Researcher: The target is a BetR domain-containing protein from Streptomyces: MSSLSGRLRASIAAVMFQTGQTQRDLALVLGVTQGQVSRRQTGTASWSLQDCEVLAAHWGIDPLDLLAGPTQATEALPAREQTS

The starting design is a 93-residue minibinder: MKERKREIIREIAEDLIDYLASKEKIRDEATQNLIYRVIDELYEEGFEEEGLRVAEALLKAQPSPEEREENKDYEPDPETVERFVERRKEEAQ

Predicted starting complex, target first:
Amino acid sequence: MSSLSGRLRASIAAVMFQTGQTQRDLALVLGVTQGQVSRRQTGTASWSLQDCEVLAAHWGIDPLDLLAGPTQATEALPAREQTS
Amino acid sequence: MKERKREIIREIAEDLIDYLASKEKIRDEATQNLIYRVIDELYEEGFEEEGLRVAEALLKAQPSPEEREENKDYEPDPETVERFVERRKEEAQ
Repeated sequence: MSSLSGRLRASIAAVMFQTGQTQRDLALVLGVTQGQVSRRQTGTASWSLQDCEVLAAHWGIDPLDLLAGPTQATEALPAREQTS
Repeated sequence: MKERKREIIREIAEDLIDYLASKEKIRDEATQNLIYRVIDELYEEGFEEEGLRVAEALLKAQPSPEEREENKDYEPDPETVERFVERRKEEAQ
């Protein structure tokens, strides 16, 4: 049992942690309210493929890396955004 | 690393099939291009049957001609999608 939304949620959370970006930052990027981002982060609402495309472009990474999971997503970040 | 990527692309394929089976239709070209890339990677890694399943799910997620007339925001050319899927279907034989 896995879903696109669950994997995407984990990846987005991991990248937010690595970059220090907040739900408010993502709301501005996506053109939605902070509450809508909060619901997607908690699993009450689903992240979409369109959300994946927009956020990947914002972070400068391949959207396939977001779909791949938190490890691949964080490894795809530009070197100056990584903390390891 | 290669082994992990191969397993992940197959997991993405199964998740995409479920996602594309939803009632929402794909309406933007960027999302379609992402799905094309997944199909291409499945073929590159030798998972042609899974690639075909994703391609067929993408076709079914296309709006009907009636839905396209009601919503002019649809960006992709349906004939281009059909040709892409047909080519991949032939390559899988």

Where do they meet?

Modeller: On a mostly helical patch of the target, where L4, L49, L64 and L67 offer hydrophobic surface and R7 and D62 offer charges. The binder covers it with I8, E11, I12, D15, L16 and Y19 from helix 1, and T31, L34, I35 and R37 from helix 2. All structures and effects on binding here are computed predictions, not measurements. Each round is compared with the baseline, the best design so far.

Researcher: After I12L, Y19F and R37E, does the binder hold the target more or less avidly?

Modeller: Far less avidly, the prediction says, with no reliable pose. In the baseline, I12 rests on target L67 and A68, Y19 hydrogen-bonds to the backbone of target L49, and R37 forms a salt bridge with target D62. Phenylalanine lacks the hydroxyl and glutamate would face a like charge, but the three effects cannot be separated.

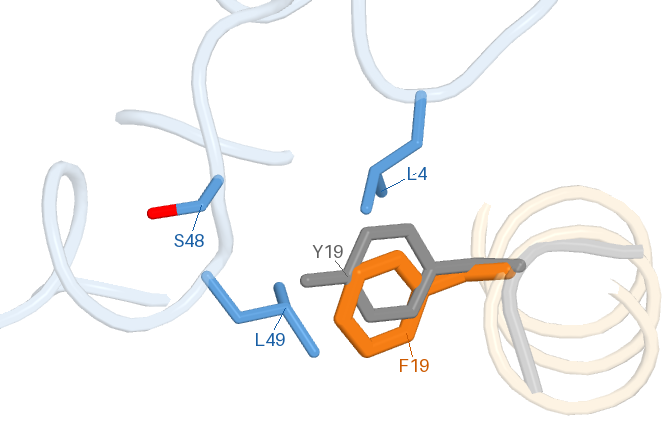
Y19F overlaid on the baseline pose near target L4, S48 and L49, with the old side chain gray, the new one orange and target residues blue. The close-ups each come from a single predicted structure, whose polar contacts are dashed; the description keeps to bonds found in a majority of the models.

Researcher: How would D15L with D18E change the interaction?

Modeller: It would strengthen it, as modelled, and this becomes the baseline. Position 15 trades its salt bridge with target R7 for packing against that residue, while still touching target S3 and L4. Leucine plausibly suits L4 and the arginine's aliphatic stem. I12 loses target A68, and position 18 has no steady contact either way, though it may contribute.

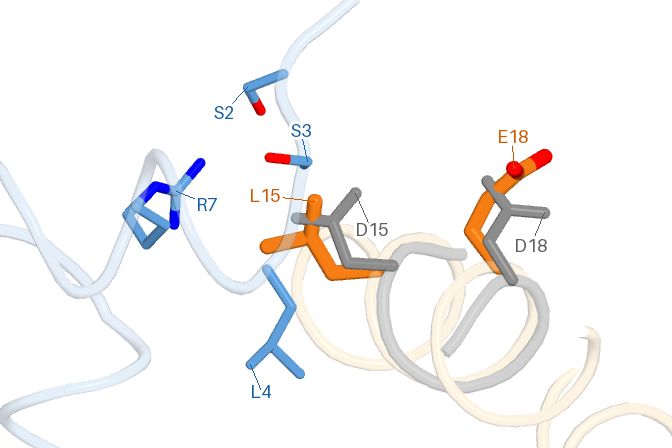
D15L and D18E with target S2, S3, L4 and R7.

Researcher: Should I expect I12L with E50L to leave binding intact?

Modeller: Expect a large change for the worse, with no dependable placement. I12 packs on target L67, while binder E50 has no steady partner. Moving the side chain's branch point may spoil the fit at 12, or losing E50 may disturb the binder's helix 3.

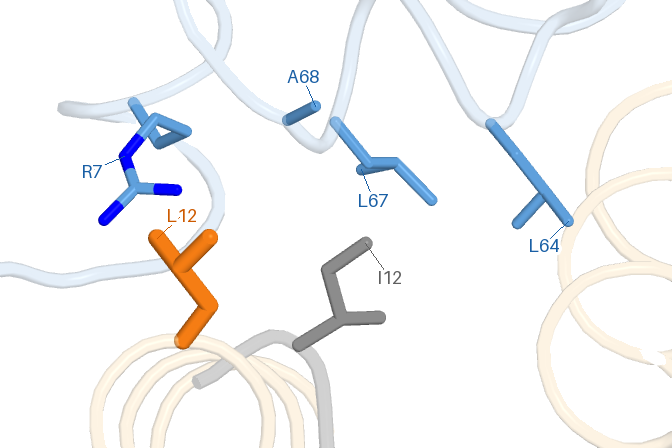
I12L overlaid on the baseline pose near target L64, L67 and A68.

Researcher: Is the Y19I, A30N variant a tighter or looser binder?

Modeller: Much looser in the prediction, and its position is uncertain. Y19 lies against target L4 and L49, whereas A30 only grazes target E53. Isoleucine supplies neither the ring nor the hydrogen bond, making it the likelier cause.

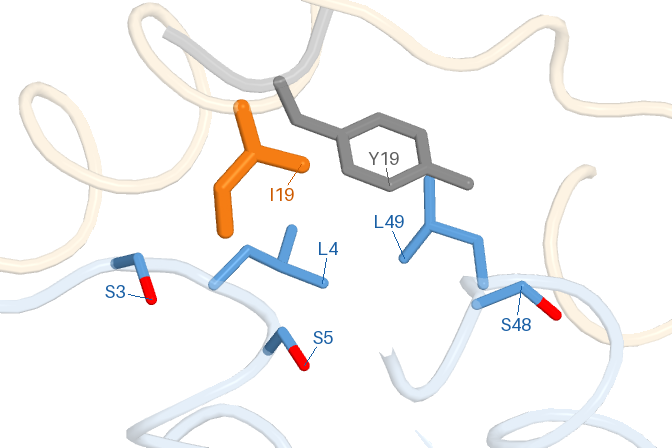
Y19I overlaid on the baseline pose near target L4, S48 and L49.

Researcher: In which direction does binding move with L15Y and R37M?

Modeller: Steeply downward, as computed, leaving no trustworthy pose. Methionine cannot keep R37's salt bridge to target D62, and tyrosine may be too bulky for L15's place against target S3, L4 and R7.

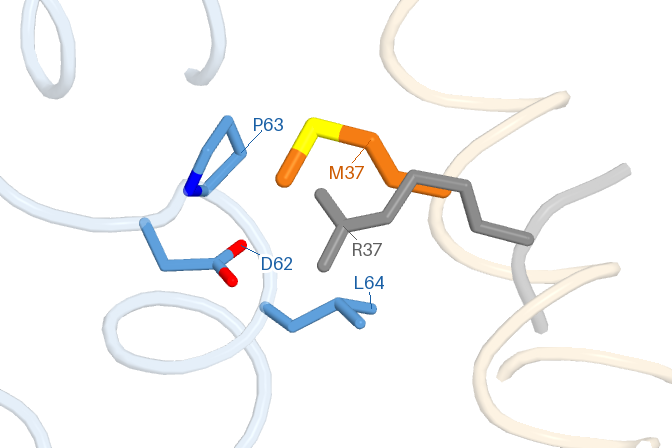
R37M with target D62, P63 and L64.

Researcher: Is M1I with I12R favourable or unfavourable?

Modeller: Strongly unfavourable by prediction, with no settled complex. Binder M1 has no steady contact, so suspicion falls on I12R, which puts a long, charged side chain where isoleucine meets hydrophobic target L67.

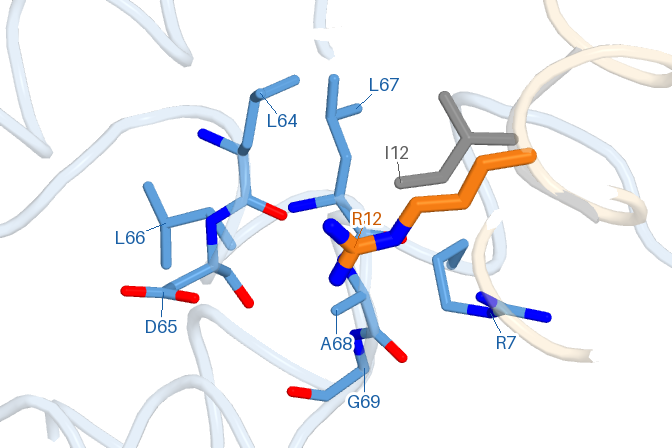
I12R overlaid on the baseline pose near target R7, L64, L67 and A68.

Researcher: Does L15R with E41F make binding more or less avid?

Modeller: Much less avid, it seems; the prediction finds no convincing arrangement. Arginine at 15 would sit beside target R7, where repulsion is plausible. E41, on helix 2, only brushes target L64, and the effect of a ring there is unresolved.

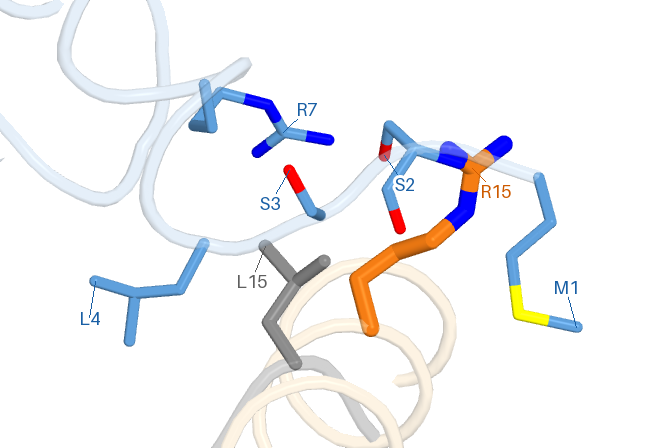
L15R overlaid on the baseline pose near target S3, L4 and R7.

Researcher: What would E11L with L34V do to the interaction?

Modeller: It would weaken it greatly, and the predicted pose is unreliable. E11L removes the remaining salt bridge to target R7. L34 reaches target E53, P63 and L64, which the shorter valine may struggle to do.

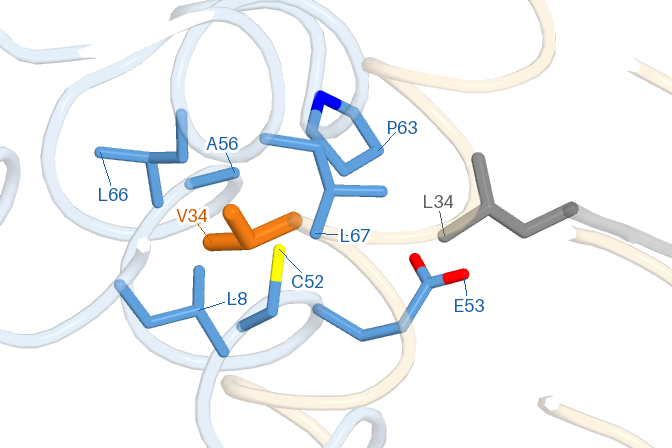
L34V overlaid on the baseline pose near target E53, P63 and L67.

Researcher: Would L15D with Y19F preserve binding or change it?

Modeller: Change it for the worse, by prediction. D15 regains its salt bridge with target R7, while F19 keeps packing on target L4 and L49 but loses the backbone hydrogen bond. Binder I12, E18 and L34 pick up target A68, S2 and L67 respectively, without making up the difference. This fits a preference for leucine at 15, the hydroxyl at 19, or both.

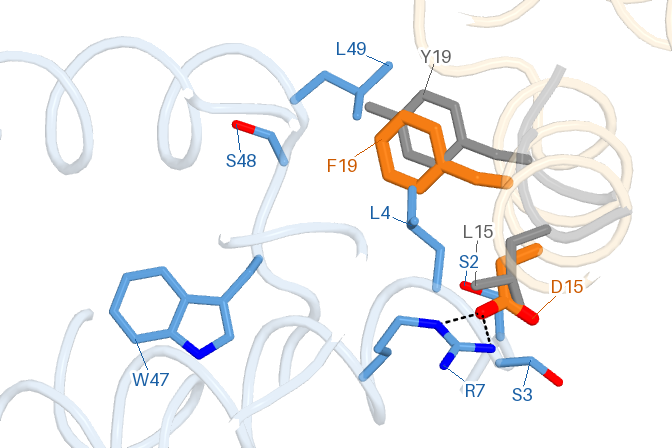
L15D and Y19F with target L4, R7, S48 and L49.

Researcher: Against the baseline, is L15Y with L34S tighter or looser?

Modeller: Far looser, as modelled, with no clear docking position. Small, polar serine would give up much of L34's packing around target P63 and L64. Tyrosine may again crowd target L4 and R7, though neither round isolates it.

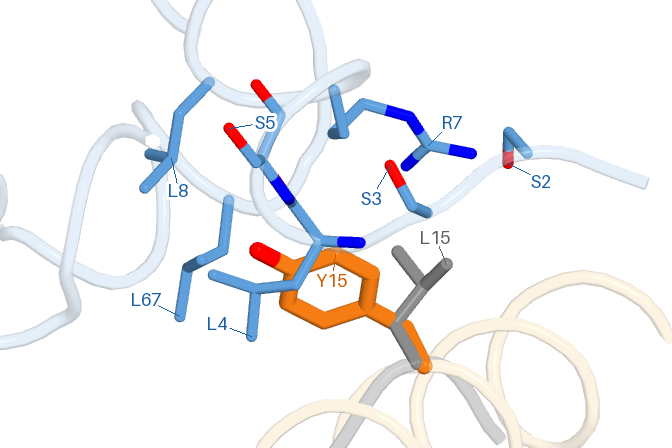
L15Y overlaid on the baseline pose near target S3, L4 and R7.

Researcher: Which way does binding go with L15I and E41Y?

Modeller: Sharply downward in the prediction, with the pose in doubt. Isoleucine keeps L15's hydrophobicity but branches nearer the backbone, perhaps fitting target L4 and R7 poorly. Alternatively, a ring at 41 may crowd target L64.

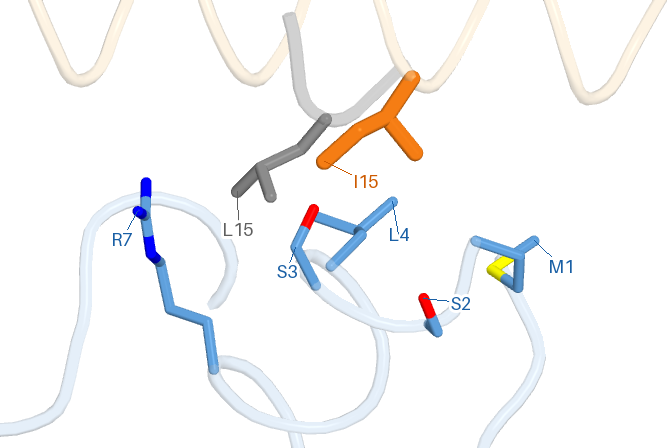
L15I with target S3, L4 and R7.

Researcher: Are M1S, E48K and Q62M together favourable or unfavourable?

Modeller: Favourable, as computed, and all three join the baseline. Binder positions 1 and 62 lie in loops and 48 in helix 3. None touches the target steadily before or after, so contacts do not explain the gain.

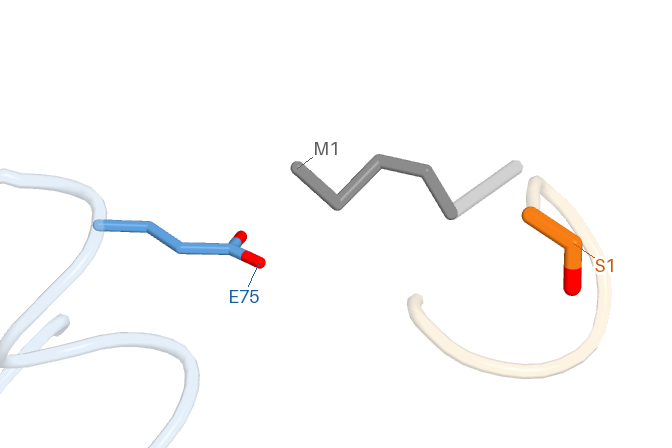
M1S with target E75.

Researcher: After L34H and V38W, is binding more or less avid?

Modeller: Far less avid, by a prediction that cannot place the binder firmly. Histidine brings a polar ring to L34's seat on target P63 and L64. V38, a helical turn along, just skims target L64, and tryptophan may not fit there.

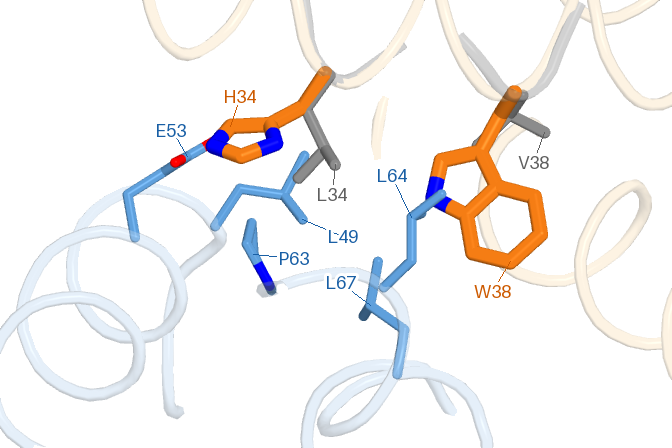
L34H and V38W overlaid on the baseline pose near target E53, P63, L64 and L67.

Researcher: How would E18D with R37P affect the interaction?

Modeller: It would weaken it severely, as modelled, with no credible pose. Proline removes the salt bridge to target D62 and probably distorts helix 2. E18D shortens a side chain that only grazes target S2 and S3.

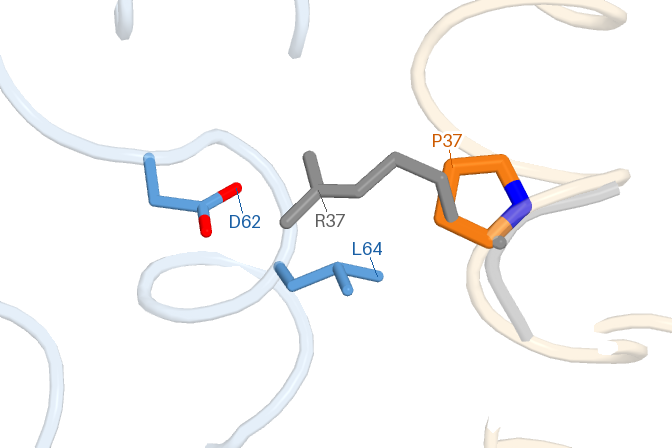
R37P overlaid on the baseline pose near target D62 and L64.

Researcher: Should A30F with R37K leave binding as it is?

Modeller: No, the predicted change is for the worse. F30 now packs on target E53. K37 keeps the salt bridge to target D62 but loses arginine's packing on target L64, and Y19 loses a contact with target S48. Charge alone may not suffice at 37, though F30 could also be responsible.

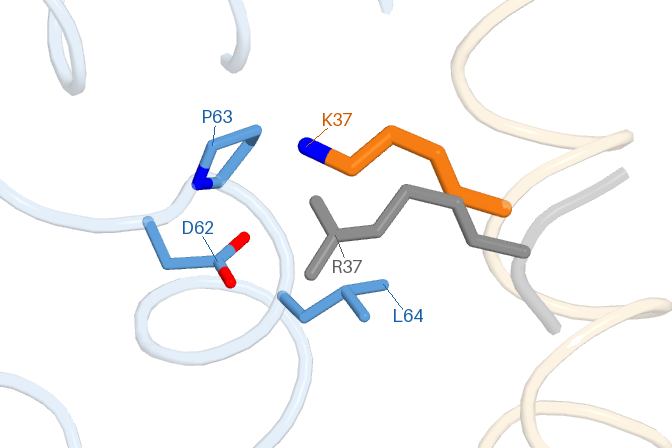
R37K with target D62, P63 and L64.

Researcher: Is the K2S, T80E variant tighter or looser?

Modeller: Tighter, by prediction, so it becomes the baseline. These binder positions, in helices 1 and 5, have no steady target contact before or after. Any benefit is presumably indirect.

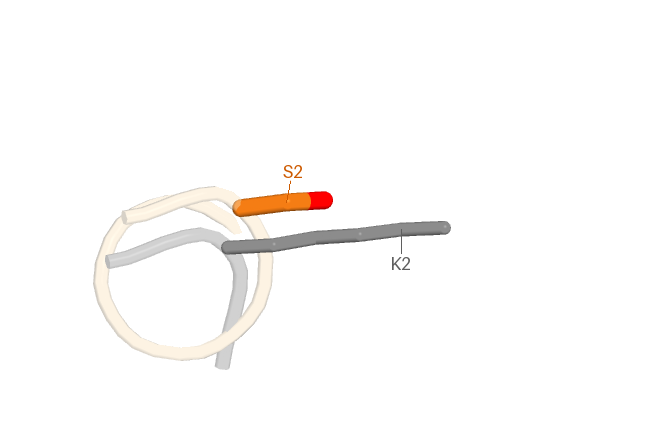
K2S, with no target residue close enough to be drawn.

Researcher: What is the direction of any change with L34I and A57G?

Modeller: No clear direction; predicted binding is about the same, and the baseline stays. Position 34 moves from target E53, P63 and L64 to target L49, while L16 and Y19 lose their contacts with L49, including the hydrogen bond. Position 57, in helix 3, has no steady contact either way. The interface apparently can rearrange around a similarly sized hydrophobic residue.

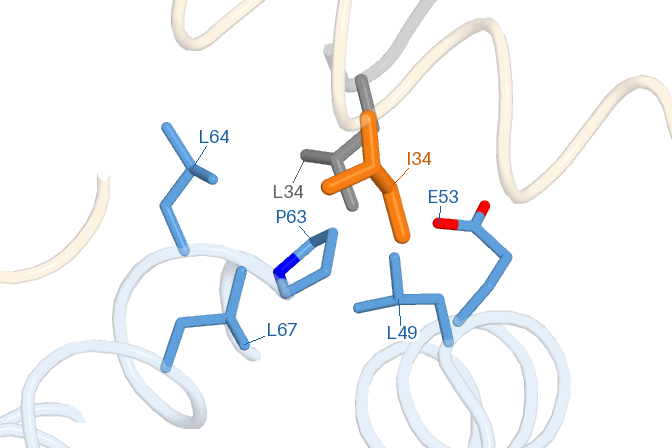
L34I with target L49, E53, P63 and L64.

Researcher: Is I12L with R88A favourable or unfavourable?

Modeller: Strongly unfavourable, as computed. L12 still packs on target L67, binder L34 gains that contact too, and position 88 in helix 5 has no steady partner before or after. The contacts do not explain the drop. Every variant carrying I12L fares far worse, which suggests shape matters there, although it never appears alone.

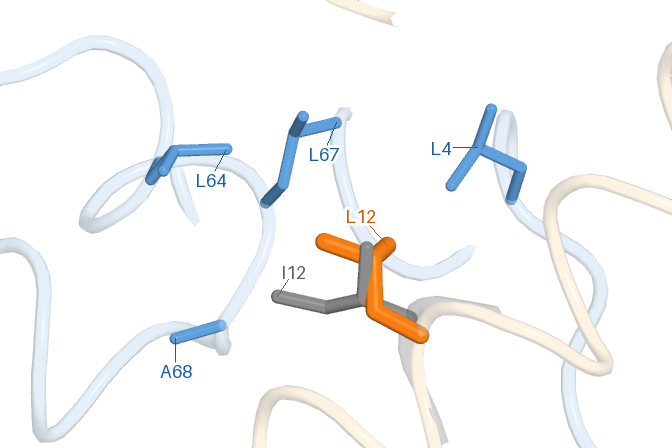
I12L with target L4, L64, L67 and A68.

Researcher: Which design comes out best overall?

Modeller: The one carrying M1S, K2S, D15L, D18E, E48K, Q62M and T80E: SSERKREIIREIAELLIEYLASKEKIRDEATQNLIYRVIDELYEEGFKEEGLRVAEALLKAMPSPEEREENKDYEPDPEEVERFVERRKEEAQ

It is predicted to bind far better than the start, with a confidently modelled interface. That includes hydrogen bonds from binder E18 to target S3 and from binder loop residue D28 to target Q50.

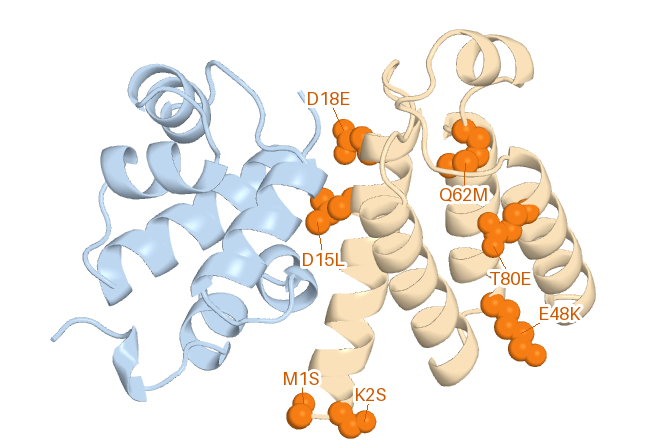
The final complex, with the target pale blue, the binder pale orange and side chains that differ from the start as orange spheres.

Researcher: So what does this target want from a binder?

Modeller: The predictions favour a closely fitted hydrophobic face with polar anchors. On the binder, that means isoleucine at 12 against target L67, leucine at 15 against target L4 and R7, and leucine or isoleucine at 34. Tyrosine at 19 offers target L49 both packing and a hydrogen bond, glutamate at 11 pairs with target R7, and arginine at 37 serves target D62 and L64. Binder L16, T31 and I35 cover target L49, and I8 meets target A68 and Q72, though these four are never varied.

The predictions disfavour replacing I12, Y19 or R37, even conservatively, along with charged, aromatic or beta-branched residues at 15, smaller or polar ones at 34, and large rings at 38 or 41. Because every replacement comes with others, these preferences are inferences from combinations.